User: The target is cytidylate kinase from Selenomonadaceae.

Target sequence: MLITIGRQYGAGGREVAELLAKELQLPLYDRKLVALIAEHLEKGCKLEELNLTYANLYGEESPYEHIFDNVIKNDDMFMFRPQAKAIRALAEQEGSGIFVGRCANYILDDHKAFSFFIVADDEFRKTRGKLVYHKSLDELKKEDKKRASYYNYYTSLNWGDAKDYDLVINTGKTGIEGAVKIIKDYVMSHSN

Starting minibinder sequence: MKLLKRKVYDLDDDDNDDPGAKIVDLLFEDDNGRLIRVLINVNAEGKPITIVVLTKDFLKIYQV

In silico complex, binder last:
Amino acid sequence: MLITIGRQYGAGGREVAELLAKELQLPLYDRKLVALIAEHLEKGCKLEELNLTYANLYGEESPYEHIFDNVIKNDDMFMFRPQAKAIRALAEQEGSGIFVGRCANYILDDHKAFSFFIVADDEFRKTRGKLVYHKSLDELKKEDKKRASYYNYYTSLNWGDAKDYDLVINTGKTGIEGAVKIIKDYVMSHSN
Amino acid sequence: MKLLKRKVYDLDDDDNDDPGAKIVDLLFEDDNGRLIRVLINVNAEGKPITIVVLTKDFLKIYQV
């Protein structure tokens, strides 16, 4: 069973994904985990070849650690093909999993994945942004624009467009647990 | 088995619904000198959700 979850920042999409992973007993692949797997697969276990003389693991000032970190942190925009390859490889090897973001709905379109997009109204996201993320609504919307730019550029689609998902779910209305129940009921009804 | 590297990545630049969520990245060397990388997706409560074992030859996934 393959599930993809796109989301607005502050709509609780990761919490939906975490609860769903627990209830369905599926592995959860977020943005960062996918990026690290993709980097490993792309470099072909070249940890030795990168001259990752991991200086003793007790030092924060390893010159190779800083170089490695910069590649991971700064190259998300240039990592689409390796990340798409990693998502496909995970889906094909495991046959199951929940993928959060990274255009997974587009990448797994031909794998019969169930695709969801998690939204919430501005007031819900403003409150959650302040309390949970310590961010303003404008900062959340700025992050949404970055996600949309990435998605639109690589897919030639429109981020969050309802026709590209099985369901669009408003957690400001359903709550997080309500969204999980809706998704679970939907995938169980359509798995045959 | 010898731990060579440990790195922690905070998930605060993604849709981090819980600011305590992280990835733990561990690099080991076994008794034969083979490198083993372990990636652990950890929620804000400190509970592992997904464990990925990476070697030169295979990828293994564990759900927790």

All structures and binding effects here are computed predictions, not measurements.

Does the first candidate, E29R with L35Y, improve the binder's affinity?

Reply: Yes, predicted affinity improves. On binder strand 3, L35 lies against target L47 and E48, whereas Y35 meets target Y54, A55 and Y58 in a shifted pose. Binder L27 also gains target Y58, and binder K56 gains target Y54. Position 29 has no steady contact either way, so the aromatic packing is the likelier cause, though neither mutation is tested alone. This candidate becomes the current lead.

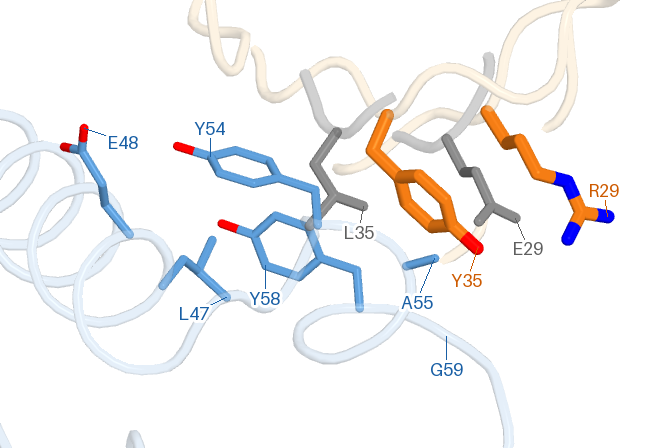
L35Y and E29R, with old side chains in gray, new ones in orange, and target residues including L47, E48, Y54, A55 and Y58 in blue. In every panel, a dashed line is a polar contact in that particular model; the discussion ignores those that don't recur across predictions.

User: What is the expected affinity change for K56R?

Reply: None to speak of. Both residues rest against target Y54 from a binder loop, suggesting that either long, positive side chain serves. The current lead keeps K56.

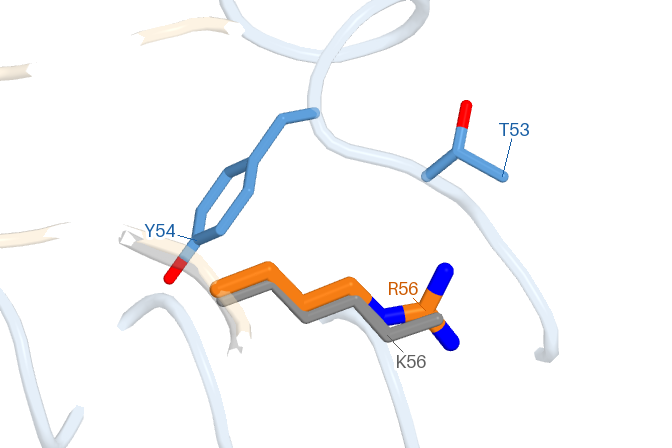
K56R beside target T53 and Y54.

User: How does L59I alter the way the binder recognises the target?

Reply: Modelled recognition improves. This strand 5 residue keeps its backbone hydrogen bond to target Q93 but stops packing against target L90 and Q93, while binder T50 loses target L33. These contacts do not explain the gain. L59I joins the current lead.

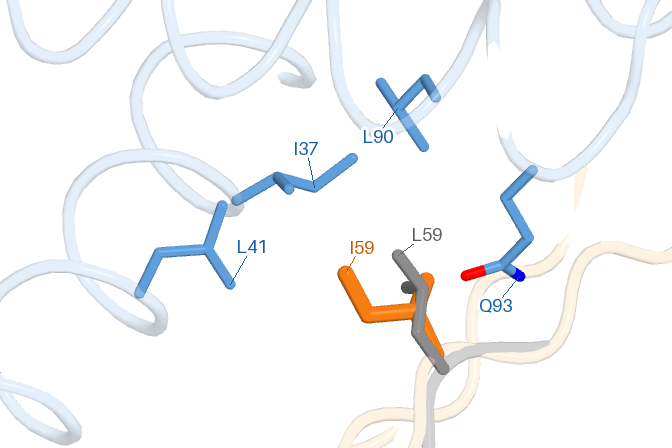
L59I with target I37, L41, L90 and Q93.

User: Is T50K an upgrade?

Reply: No, it is a large predicted downgrade. Binder T50, on strand 4, sits against target P27 and hydrogen-bonds to the backbone of target L28. The lysine variant cannot be placed reliably on the target, so its contacts are unknown, but a long, charged side chain may fit poorly so near the target backbone. T50 stays.

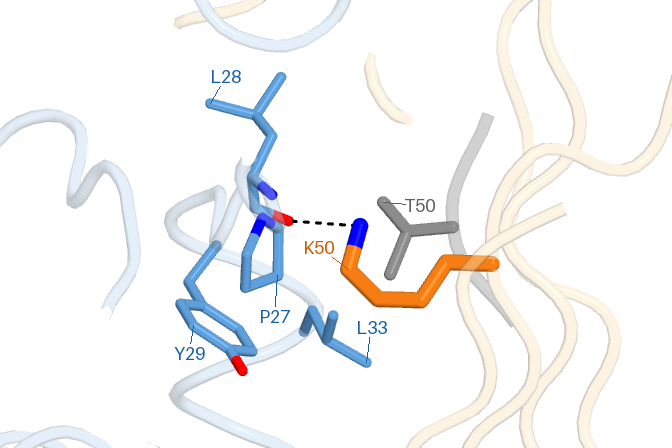
T50K with target P27, L28, Y29 and L33.

User: Can you tell me whether I61V improves affinity?

Reply: No, computed affinity is steady. On strand 5, binder I61 nestles among target P27, Y29, L90 and E94. Valine, one carbon shorter, gives up only L90, which appears dispensable for this residue. The current lead retains I61.

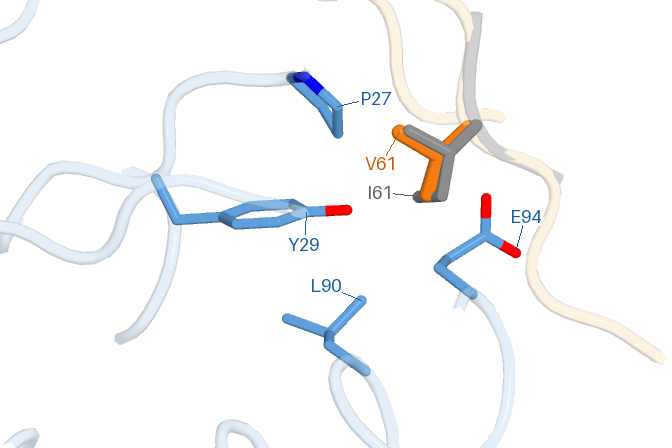
I61V among target P27, Y29, L90 and E94.

User: What affinity change is expected from D14Y together with I59R?

Reply: A large decrease. In the binder loop, Y14 escapes the like charge of target E143, moves its backbone hydrogen bond from target R147 to R31, and touches target I72. Binder R59 loses the backbone bond to target Q93 and finds no stable partner, while binder Y35 loses target Y54 and Y58. Arginine may suit the largely nonpolar surroundings of position 59 poorly, but either mutation could be responsible. Neither is kept.

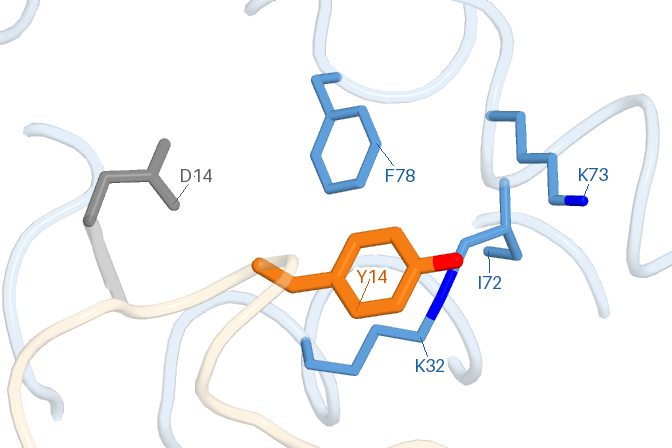
D14Y, with the old binder laid onto the new pose, near target K32, I72, K73 and F78.

User: What does L54V do to recognition?

Reply: Predicted recognition worsens sharply. Both side chains touch target H40 from strand 4, but with valine, binder T55 loses its backbone hydrogen bond to that histidine and binder Y35 loses target Y58. The shorter side chain, branched close to the backbone, may seat the strand less well. L54 stays.

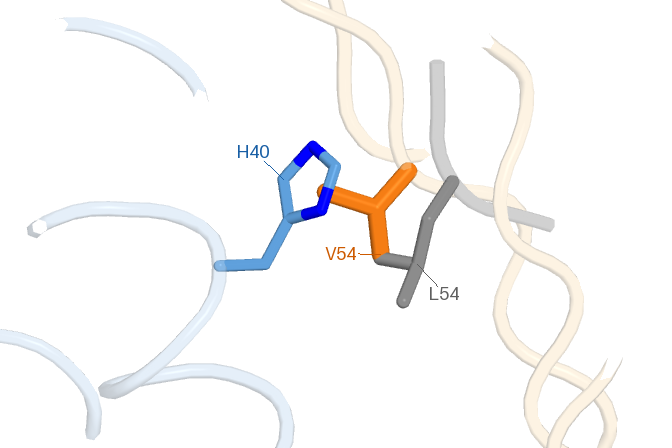
L54V beside target H40.

User: Is K5Y with Y35Q an upgrade?

Reply: No, a predicted downgrade. Binder K5, on strand 1, trades a salt bridge with target E65 for a glancing contact with target N51. Binder Q35 only grazes target C45, where tyrosine covers target Y54, A55 and Y58. The pose shifts, and binder L27 and K56 also leave those tyrosines. Losing either the charge pair or the ring could matter, and both mutations are dropped.

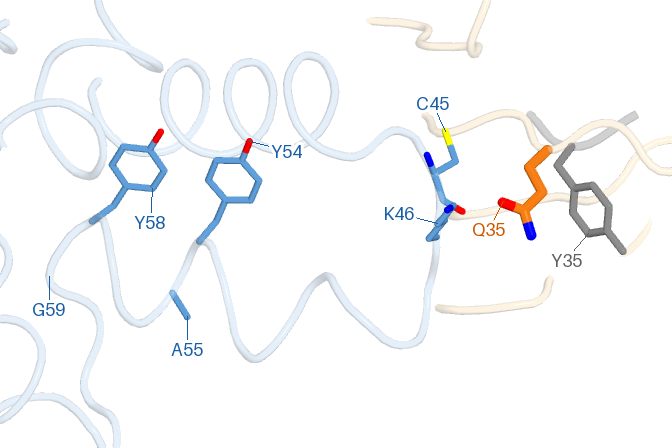
Y35Q with target C45, Y54, A55 and Y58.

User: Does K56E improve affinity for the target?

Reply: No, modelled affinity drops. Binder K56 leans on target Y54, while glutamate merely brushes target H40. Binder Y35 also loses target Y54, and binder L27 loses target Y58. Since arginine is tolerated, length or positive charge probably helps this loop stay on the aromatic patch. K56 remains.

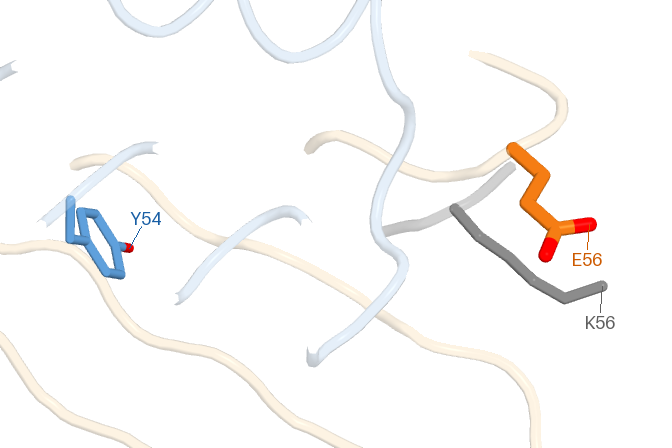
K56E beside target Y54.

User: What is the expected affinity change for the D18A candidate?

Reply: An increase. Binder loop residue D18 sits close to another acid, target E18. Alanine removes that likely repulsion and packs against target R14. Nearby, binder D14 gains packing and a hydrogen bond with target Y9, and binder N16 bonds to the backbone of target K32, suggesting a better seated loop. D18A joins the current lead.

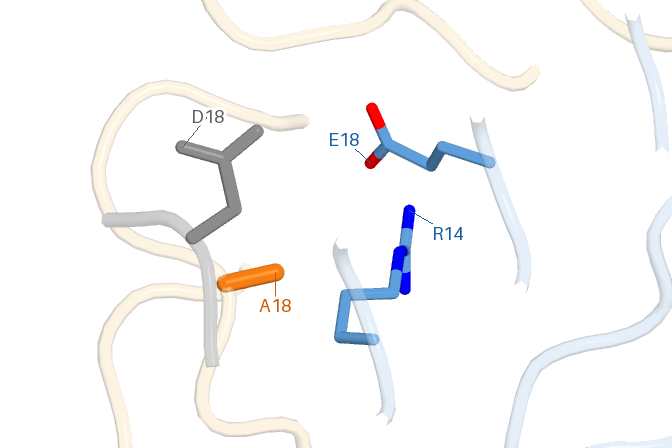
D18A with target R14 and E18.

User: How does I61F affect recognition?

Reply: Recognition is predicted to be far worse. Binder I61 contacts target P27, Y29, L90 and E94, and phenylalanine retains only E94. Given that valine is tolerated, the site seems to accept a compact, branched side chain but not a bulky ring. I61 stays.

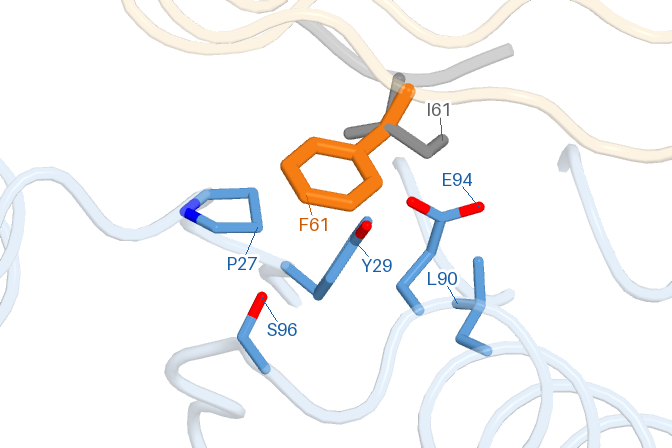
I61F among target P27, Y29, L90 and E94.

User: Is I23Y plus T50S an upgrade?

Reply: No, a large computed downgrade. On strand 2, binder I23 lies against target K32, L33 and L36. Tyrosine adds packing and a hydrogen bond with target D30 but leaves L36. Binder S50, lacking threonine's methyl group, holds neither target P27 nor L28. The pose shifts, separating binder L39 from target L33 and binder N41 from target D30. The two effects cannot be separated, and neither mutation is kept.

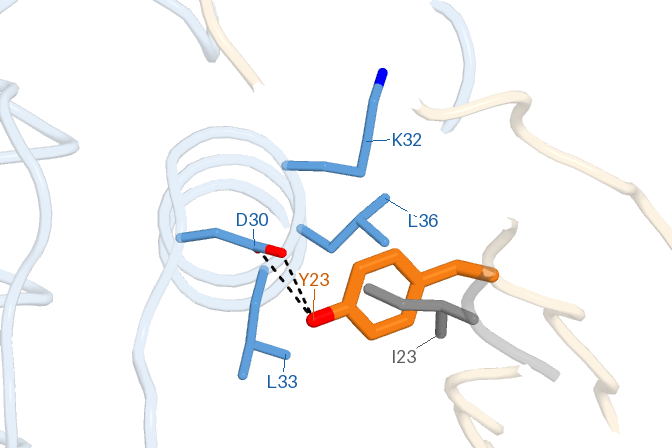
I23Y with target D30, K32, L33 and L36.

User: Can you tell me whether T50D improves affinity?

Reply: No, predicted affinity drops steeply. Aspartate keeps the contact with target P27 and the hydrogen bond to the target L28 backbone. However, the pose shifts: binder I49 loses target L28, binder Y35 loses target Y58, and binder D14 loses its hydrogen bond to target Y9. Together with the lysine result, this suggests that either charge is costly here. T50 stays.

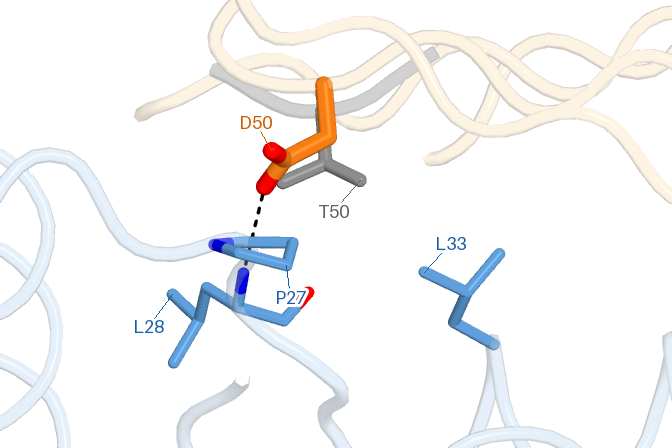
T50D with target P27, L28 and L33.

User: What change in affinity is expected for L54K?

Reply: A large decrease. Lysine still touches target H40, but binder Y35 loses target Y58 and binder K56 loses target Y54. A new hydrogen bond from binder N41 to target R14 does not compensate. As with valine, touching H40 seems insufficient without leucine's shape and nonpolar character. The current lead keeps L54.

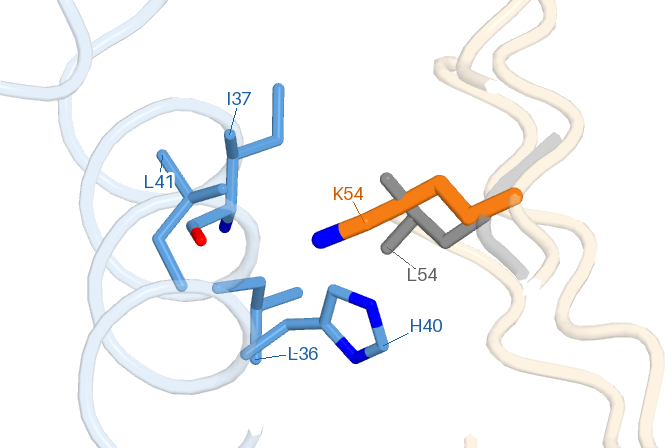
L54K with target L36, I37, H40 and L41.

User: How does A18S alter recognition?

Reply: Modelled recognition is essentially unchanged. Serine keeps alanine's packing against target R14, and both it and binder N41 gain hydrogen bonds to that arginine. Being small and uncharged seems to matter more here than extra bonding. A18 remains.

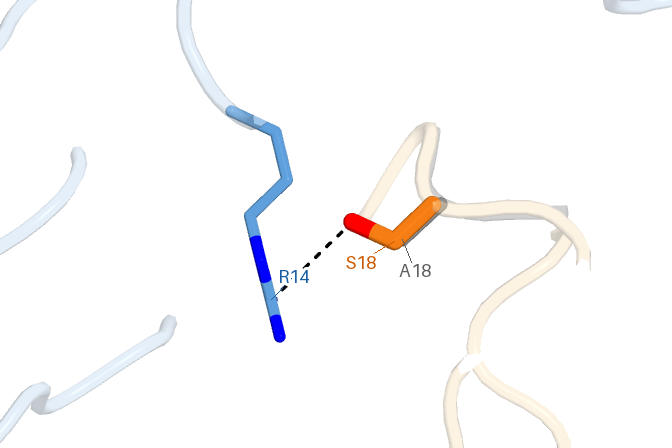
A18S beside target R14.

User: Is L27I with R37W an upgrade?

Reply: No, a predicted downgrade. On binder strand 2, I27 keeps leucine's contact with target Y58. On strand 3, W37 packs against target H40, Y54 and Y58, ending arginine's closeness to positive target K43 but also its salt bridge with target E39. Binder D25 and L39 gain target H40, yet binder T55 loses its backbone bond there and binder K56 loses target Y54. The ring may displace useful contacts, though neither mutation is isolated. Both are dropped.

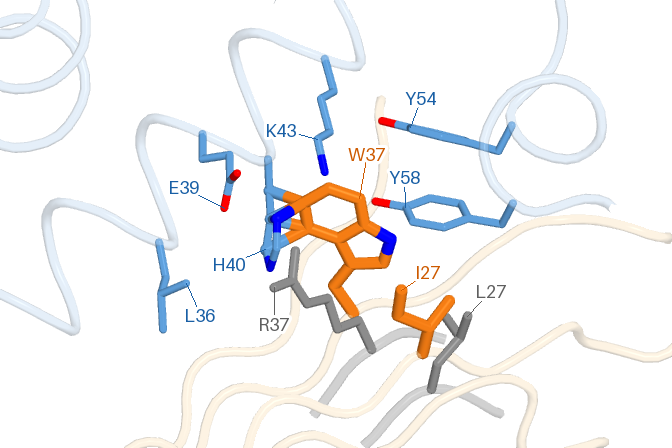
R37W and L27I with target E39, H40, K43, Y54 and Y58.

User: Which candidate is best overall, and what does this target want from a binder?

Reply: The best carries E29R, L35Y, L59I and D18A. It is predicted to bind far better than the start, with a confidently modelled interface.

Final sequence: MKLLKRKVYDLDDDDNDAPGAKIVDLLFRDDNGRYIRVLINVNAEGKPITIVVLTKDFIKIYQV

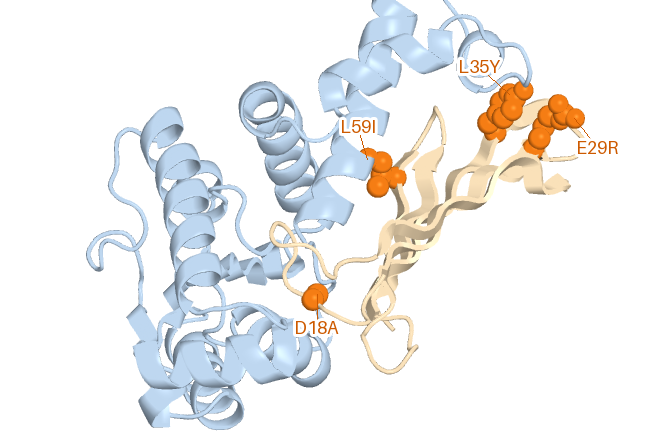
The whole final complex, with the target in pale blue, the binder in pale orange and side chains that differ from the start as orange spheres.

The predictions favor a nonpolar centre, with binder I23, L39 and V52 covering target L33, L36 and I37. On strand 4, they favor threonine at 50 against target P27 and the L28 backbone, and leucine at 54 against target H40, beside the backbone bond from binder T55. Strand 5 does best with isoleucine at 59, which touches target L41 in the final model, and isoleucine or valine at 61.

At the target's Y54 and Y58 patch, the favored arrangement is tyrosine at binder 35, supported by lysine or arginine at 56. Near target R14 and E18, binder 18 should be small and neutral, such as alanine or serine. The salt bridges from binder K5 and R37 to target E65 and E39 look worth keeping, though that evidence, like the evidence for Y35, comes from paired mutations.

The predictions argue against acids at binder 18 or 56, charge at 50, valine or lysine at 54, and a bulky ring at 61. Many weaker candidates also lose contact with the target's tyrosine patch, even when mutated elsewhere, so a local gain needs weighing against the fit of the whole binder.